The target is a DUF3024 domain-containing protein from Vibrio.

Target sequence: MSNSKPYYIYMASRCAINDFEVIGLEPMIVEFIRFGVTMSLVSLLQKQVETRAEAICRHRNQSMPTELGKADFESILNGVIFFNQHYLLDSSHFDYTSPVAKVYWDETAQSWLLFMIDDQNDEQWLAYPYLSQSQDLTAIMREIDKDPKDLFW

Starting minibinder sequence: NDESDDEEEDEENERMLMILIKLERILEEFIERISKSSPEAIALAAAVAKYLIEMSEKLLEKMDNQ

Predicted starting complex, target first:
Amino acid sequence: MSNSKPYYIYMASRCAINDFEVIGLEPMIVEFIRFGVTMSLVSLLQKQVETRAEAICRHRNQSMPTELGKADFESILNGVIFFNQHYLLDSSHFDYTSPVAKVYWDETAQSWLLFMIDDQNDEQWLAYPYLSQSQDLTAIMREIDKDPKDLFW
Amino acid sequence: NDESDDEEEDEENERMLMILIKLERILEEFIERISKSSPEAIALAAAVAKYLIEMSEKLLEKMDNQ
């Protein structure tokens, strides 16, 4: 049983009877429809960025020994943050974490934003100048994975 | 039938999502401009919204099963 669908999906389904021209939608139902579409798309955006982040981290971790650190990510609202988890010598667990990149969906721009850490101020997110935004999530993820400017990892 | 098949499917899913987002943007603009007294326009908006929700759910289910 997988029907944890929100009420707005139920309301939208009931309102989509289109065989006749009918006065049928109250203003509140239109707002529920708008909300339902937004929530569905936000969920899908988040799923896609997390899926690609997991694949990137897996790919990098397969390519590097663990003694130099592990790539990982954390979910944030409308995006992810990548980070590198570092071992100290003789440690069986990660001792500290360094942020690497942030990928965030901007509703106004209708695109993904890509941020890096400023080496001169490593507590600050800085727009990645070589690809600061794009609708192409694959391009953003490839830039993080390949790190052609040596600015992320 | 190698690891590149997974990336191609991910790219197609991402393209489909961008189409859905463009349709949502068009729907939002349409809703902002329709008259509340136009039942035909409201019915059309509801039909587009239903399509967007259904396609989003199908795509999410597809990704959850990957």
């Amino acid at each position: 049983m997988s029907n944890s669908k929100p009420y707005y999906i139920y309301m939208a389904s009931r309102c989509a009877i289109n065989d006749f021209e009918v006065i049928g939608l109250e203003p509140m139902i239109v707002e529920f429809i708008r909300f339902g579409v937004t929530m569905s798309l936000v969920s899908l955006l988040q799923k896609q960025v997390e899926t690609r982040a997991e694949a990137i981290c897996r790919h990098r971790n397969q390519s590097m020994p663990t003694e130099l650190g592990k790539a990982d990510f954390e979910s944030i609202l409308n995006g992810v943050i990548f980070f590198n988890q570092h071992y100290l010598l003789d440690s069986s667990h990660f001792d500290y974490t360094s942020p690497v990149a942030k990928v965030y969906w901007d509703e106004t721009a209708q695109s993904w934003l890509l941020f890096m850490i400023d080496d001169q101020n490593d507590e600050q997110w800085l727009a990645y100048p070589y690809l600061s935004q794009s609708q192409d999530l694959t391009a953003i993820m490839r830039e993080i994975d390949k790190d052609p400017k040596d600015l992320f990892w | 039938n190698d690891e590149s098949d997974d990336e191609e499917e991910d790219e197609e899913n991402e393209r489909m999502l961008m189409i859905l987002i463009k349709l949502e943007r068009i729907l939002e603009e349409f809703i902002e401009r329709i008259s509340k007294s136009s039942p035909e326009a409201i019915a059309l908006a509801a039909a587009v919204a239903k399509y967007l929700i259904e396609m989003s759910e199908k795509l999410l289910e597809k990704m959850d099963n990957q």

All structures and binding effects described here are computed predictions, and none has been measured.

## Mutant 1: L60S

L60, on the binder's second helix, packs against the target's L44 and K47. With serine in its place, predicted affinity is higher, and this becomes the working design. S60 gives up the packing and hydrogen bonds to K47, so a small polar group may suit this spot beside a lysine.

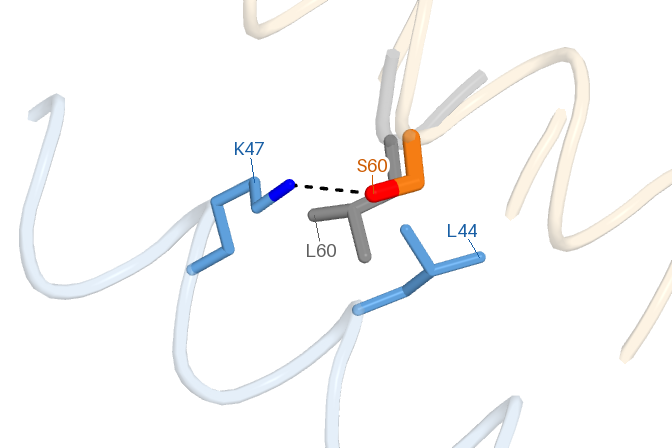
L60S beside target L44 and K47, with the old side chain in gray, the new one in orange and target residues in blue. In every panel, a dashed line is a polar contact in that particular model; some don't hold up in repeat predictions, and the text doesn't count them.

## Mutant 2: D10A+I21L+K36P+I53V

In the first helix, D10 rests on target R52, and I21 on target L45 and W105. Loop residue K36 has no steady partner, while I53 meets target V37. Together the mutations are predicted to stabilize the complex, and all are kept. L21 adds target L41 to its contacts, whereas A10, P36 and V53 only graze the target. Fuller hydrophobic packing by L21 could explain the gain, though no mutation is tested alone.

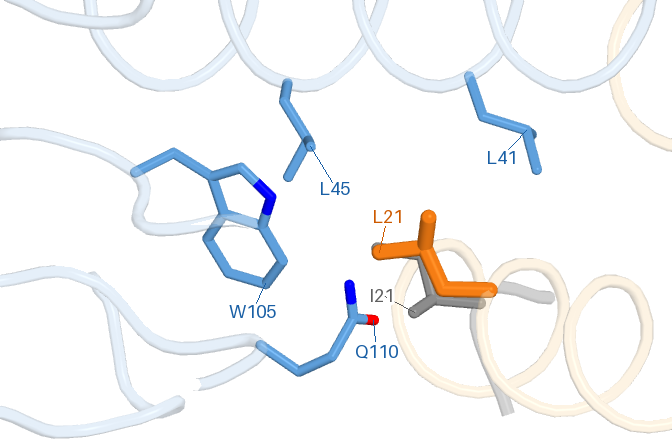
I21L with target L41, L45, W105 and Q110.

## Mutant 3: L27I+K50R

Binder L27 brushes target R34, and K50 makes no lasting contact. Predicted binding is reduced, so the pair is dropped. I27 skims target I33, and R50 still has no partner. The binder shifts and its I31 loses target R34, but the contacts do not reveal which mutation is responsible.

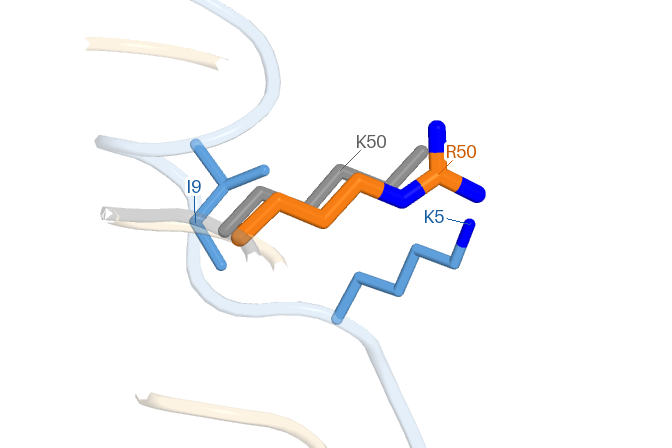
K50R with target K5 and I9.

## Mutant 4: E7R+S56H

Binder E7 forms salt bridges with target R52 and R142 and packs on T138, while S56 hydrogen bonds to target S40. Predicted affinity is far lower, and the mutant is discarded. No reliable bound structure emerges. An arginine facing two arginines would plausibly be repelled, and histidine may be too bulky for the serine's place.

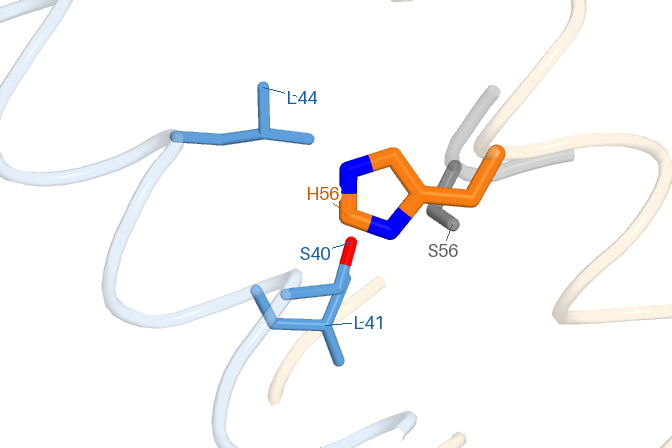
S56H overlaid on the earlier pose, with target S40, L41 and L44.

## Mutant 5: L17I+A45L

Binder L17 lies against target L41, L44, L45 and Q48, while A45 just reaches target V30. Predicted binding improves, and both mutations join the working design. I17 lets go of L41, but the binder's new L45 packs on target V30 and I33. The pose shifts, bringing binder E24 and V53 onto target V37. Covering more of this hydrophobic stretch probably helps.

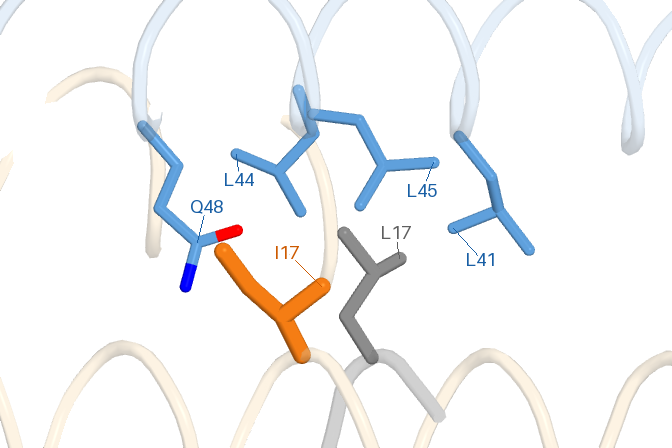
L17I among target L41, L44, L45 and Q48.

## Mutant 6: I42L

I42, in the second helix, packs against target E26. Leucine leaves predicted binding about the same and is not adopted. It makes the same contact, suggesting that branching matters little here.

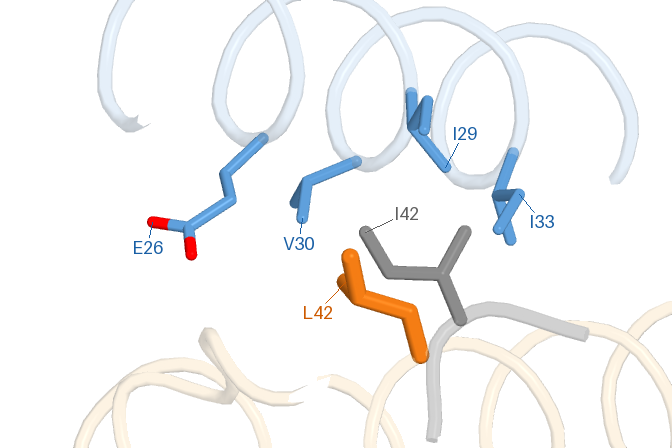
I42L near target E26, I29, V30 and I33.

## Mutant 7: E24T+E28Q

Binder E24 packs on target V37 and L41 and hydrogen bonds to T38. E28 lies along target R34 and forms a salt bridge with it. The pair is predicted to destabilize the complex greatly and is rejected. T24 keeps the packing, and Q28 takes over the bond to T38, but the salt bridge is gone. That lost charge pair is a likely cause, although contacts also disappear at binder I17, L20 and S56.

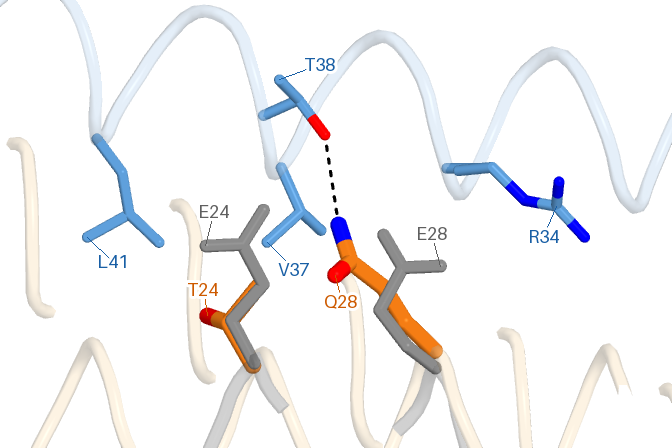
E24T+E28Q with target R34, V37, T38 and L41.

## Mutant 8: E24W+D64G

E24, with its contacts to target V37, T38 and L41, is changed along with D64, which pairs with target K47. Predicted affinity is essentially unchanged, and the working design stays. W24 packs on R34, V37 and L41, while G64 loses the salt bridge. Unless these effects offset each other, neither acid is essential, which points toward E28Q as the costlier part of the previous mutant.

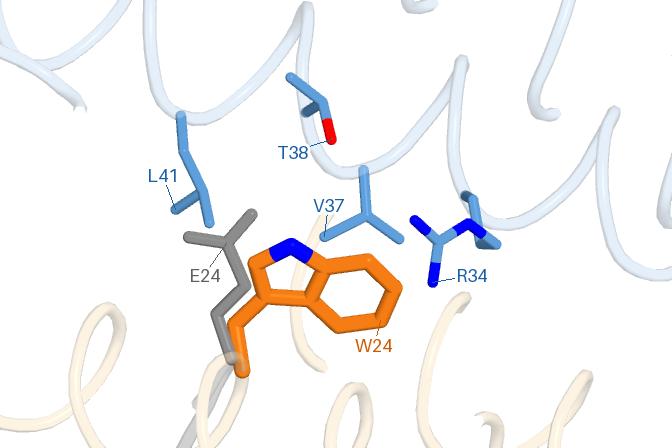
E24W with target R34, V37, T38 and L41.

## Mutant 9: L20Q+L45F+A46G+V53T

Binder L20 packs on target L41, binder L45 on V30 and I33, and V53 on V37. A46 grazes target I33. This combination gives much lower predicted affinity and is set aside. Q20 holds its contact and F45 extends to target R34, but T53 scarcely meets V37 and G46 only brushes target F20. Polar groups on a hydrophobic face may be costly, as may a helix-weakening glycine.

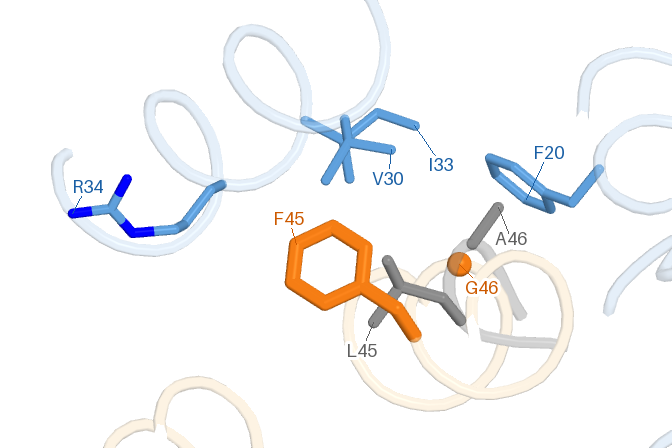
L45F+A46G with target F20, V30, I33 and R34.

## Mutant 10: E7D+E11Y

Binder E7 and E11 both form salt bridges with target R142, and E11 also packs on T138. Predicted binding holds steady, so neither mutation is kept. D7 preserves its salt bridge, while Y11 lies on target D136 and T138. One acid facing R142 seems to be enough.

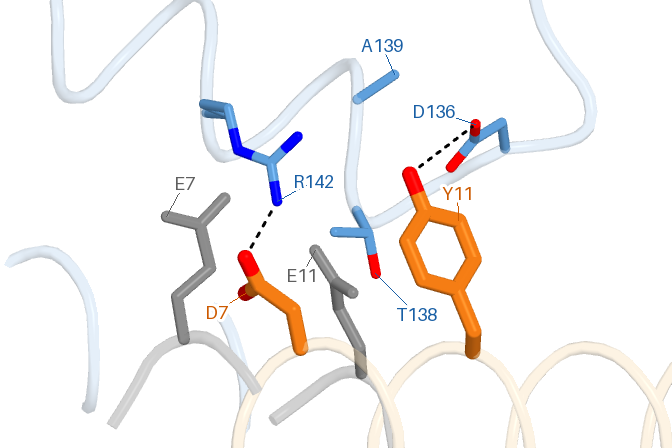
E7D+E11Y near target D136, T138, A139 and R142.

## Mutant 11: I31L+V53Y

Binder I31 sits on target V30 and R34, and V53 on V37. The mutations are predicted to destabilize the complex and are dropped. L31 retains both partners, but Y53 leaves V37 for target I9 and S40, and binder L45 loses target I33. The ring may be too large to fit where valine sits.

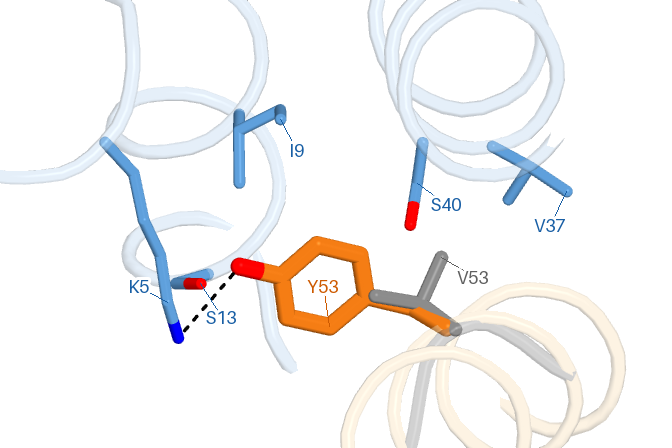
V53Y with target K5, I9, S13, V37 and S40.

## Mutant 12: E14G+R25Q

Binder E14 forms a salt bridge with target R52 and hydrogen bonds to L137 and T138, but also lies near the like-charged D136. R25 lightly touches target Q110. Predicted affinity shows no real change, and the pair is not retained. G14 merely grazes target Q48, while Q25 hydrogen bonds to Q110. That new bond, or relief of the repulsion, may make up for the lost contacts.

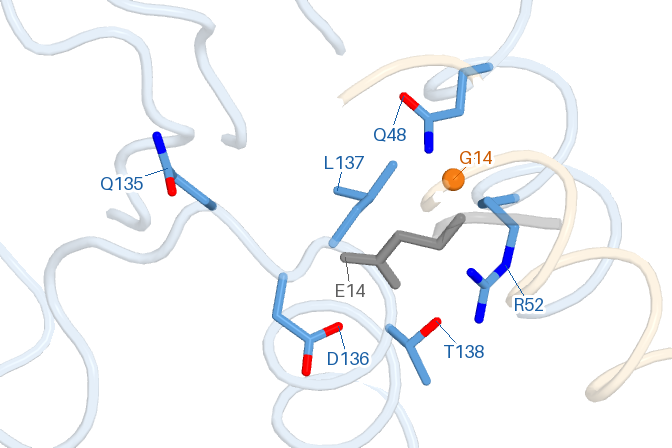
E14G with target Q48, R52 and Q135 through T138.

## Mutant 13: A49G+L52I

Binder A49 makes glancing contact with target I33 and V37, as L52 does with V37. Predicted affinity is higher for this pair, which is carried forward. G49 remains marginal, but I52 packs on both V37 and L41. Isoleucine's shape may fit this hydrophobic patch better, although the glycine could also contribute.

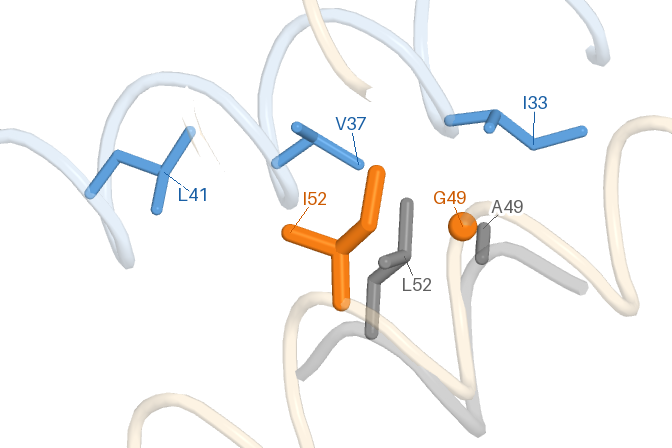
A49G+L52I against target I33, V37 and L41.

## Mutant 14: L45K+V53M

Binder L45 now packs on target V30, and V53 on V37. The substitutions reduce predicted binding and are discarded. M53 covers target G36 and V37. K45 still meets V30 but brings positive charge close to target R34, and binder I31 loses both of those residues. Repulsion is a plausible cause, with methionine's extra length another possibility.

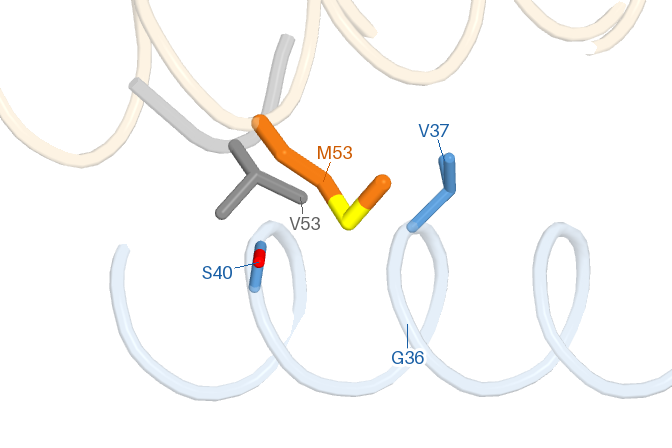
V53M beside target G36, V37 and S40.

## Mutant 15: E11I+E14G

Binder E11 by now only skims target T138, while E14 retains its bonds to R52, L137 and T138 and its proximity to D136. The pair is predicted to stabilize the complex and enters the working design. I11 packs on T138, G14 sheds the glutamate's contacts, and binder L27 gains target V37. E14G brought no gain alongside R25Q, so isoleucine may make the difference, though the working design has also changed since then.

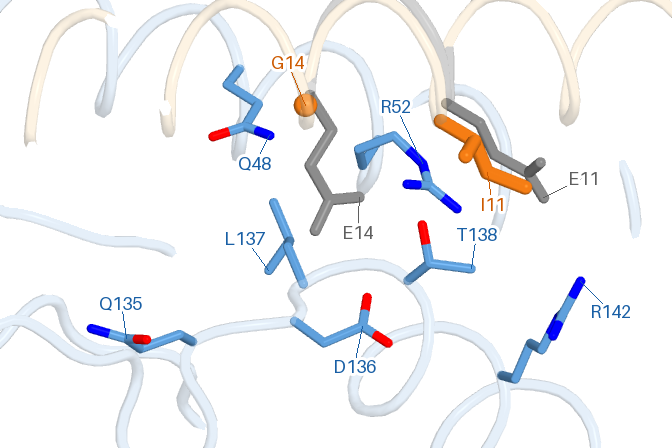
E11I+E14G with target Q48, R52, Q135 through T138, and R142.

## Mutant 16: E7F+L21R+E28Y+I52T

Binder E7 pairs with target R52 and R142, and E28 with R34. L21 packs on target L45 and W105, and I52 on V37 and L41. Predicted binding is sharply reduced, and the set is rejected. The complex cannot be modelled with confidence. Removing both acids while putting charged or polar groups on two hydrophobic patches probably costs too much, but the effects cannot be separated.

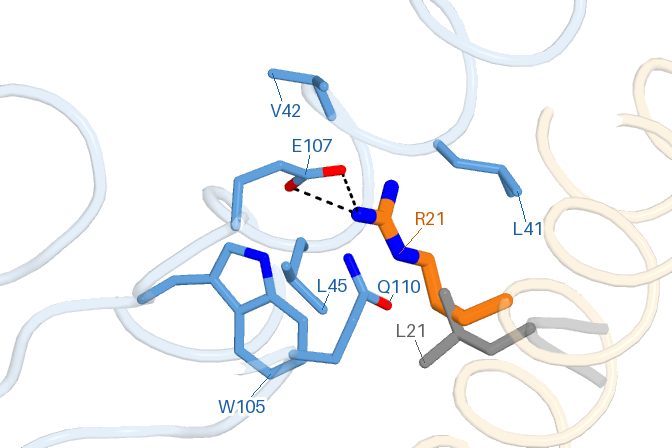
L21R with target L41, V42, L45, W105, E107 and Q110.

## Mutant 17: I42L

Binder I42 still rests on target E26 in the updated working design. Predicted affinity is again about level, and isoleucine stays. Leucine keeps the E26 contact, and binder L27 slips off target V37 at no apparent cost.

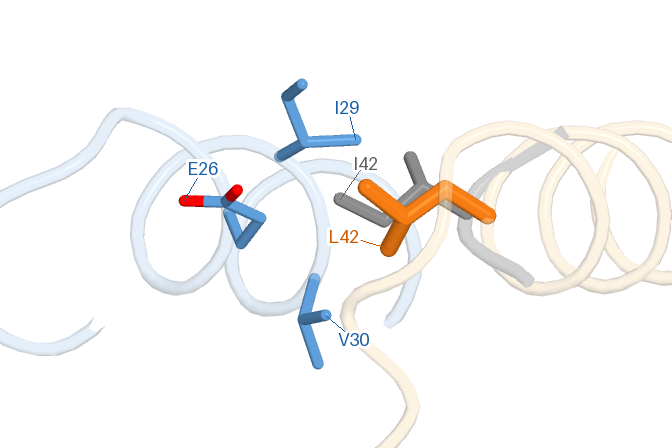
I42L near target E26, I29 and V30.

## Mutant 18: E9A+S37K

Binder E9 has no steady partner, and loop residue S37 brushes target E26. Predicted binding is effectively unchanged, so neither mutation is adopted. A9 stays out of contact, and K37 forms no salt bridge with E26, suggesting that both positions are peripheral.

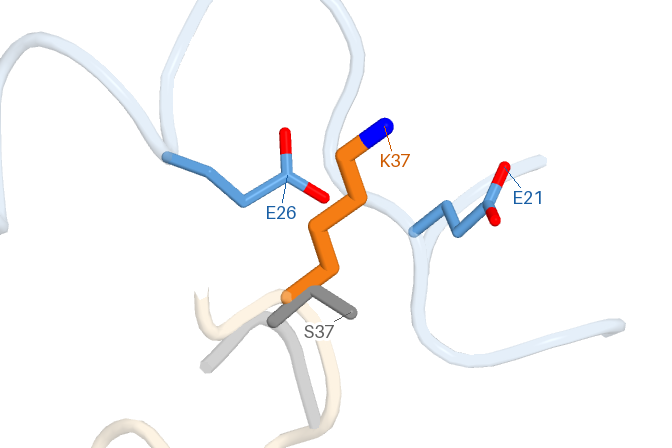
S37K near target E21 and E26.

## What the predictions favor

The best design is mutant 15, with far higher predicted affinity than the start and a confidently modelled interface. It carries D10A+E11I+E14G+L17I+I21L+K36P+A45L+A49G+L52I+I53V+L60S.

Final sequence: NDESDDEEEAIENGRMIMILLKLERILEEFIERISPSSPEAIALLAAVGKYIVEMSEKLSEKMDNQ

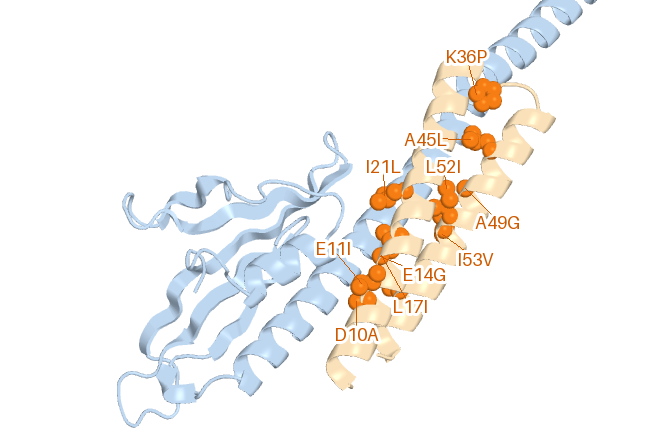
The final complex, with the target in pale blue, the binder in pale orange and side chains that differ from the start as orange spheres.

The predictions favor aliphatic side chains along the target's hydrophobic helix face. Binder L45 covers target V30 and I33, with I31 also on V30. Binder I52 and V53 meet V37, L20 and I52 meet L41, and I17 and L59 meet L44. Binder L21 lies on target L45 and W105, and off to one side I11 packs on target T138.

Around this core, the predictions favor acids at binder position 7, facing target R52 and R142, and at position 28, facing R34. Those at 11 and 14 are dispensable, those at 24 and 64 appear replaceable, and serine is preferred to leucine at 60.

The things to avoid are positive charge near the target's arginines, polar or charged groups at binder positions 20, 21, 45, 52 and 53, and bulky side chains at 53 or 56. These cautions are inferences, since each comes from mutants with several changes at once.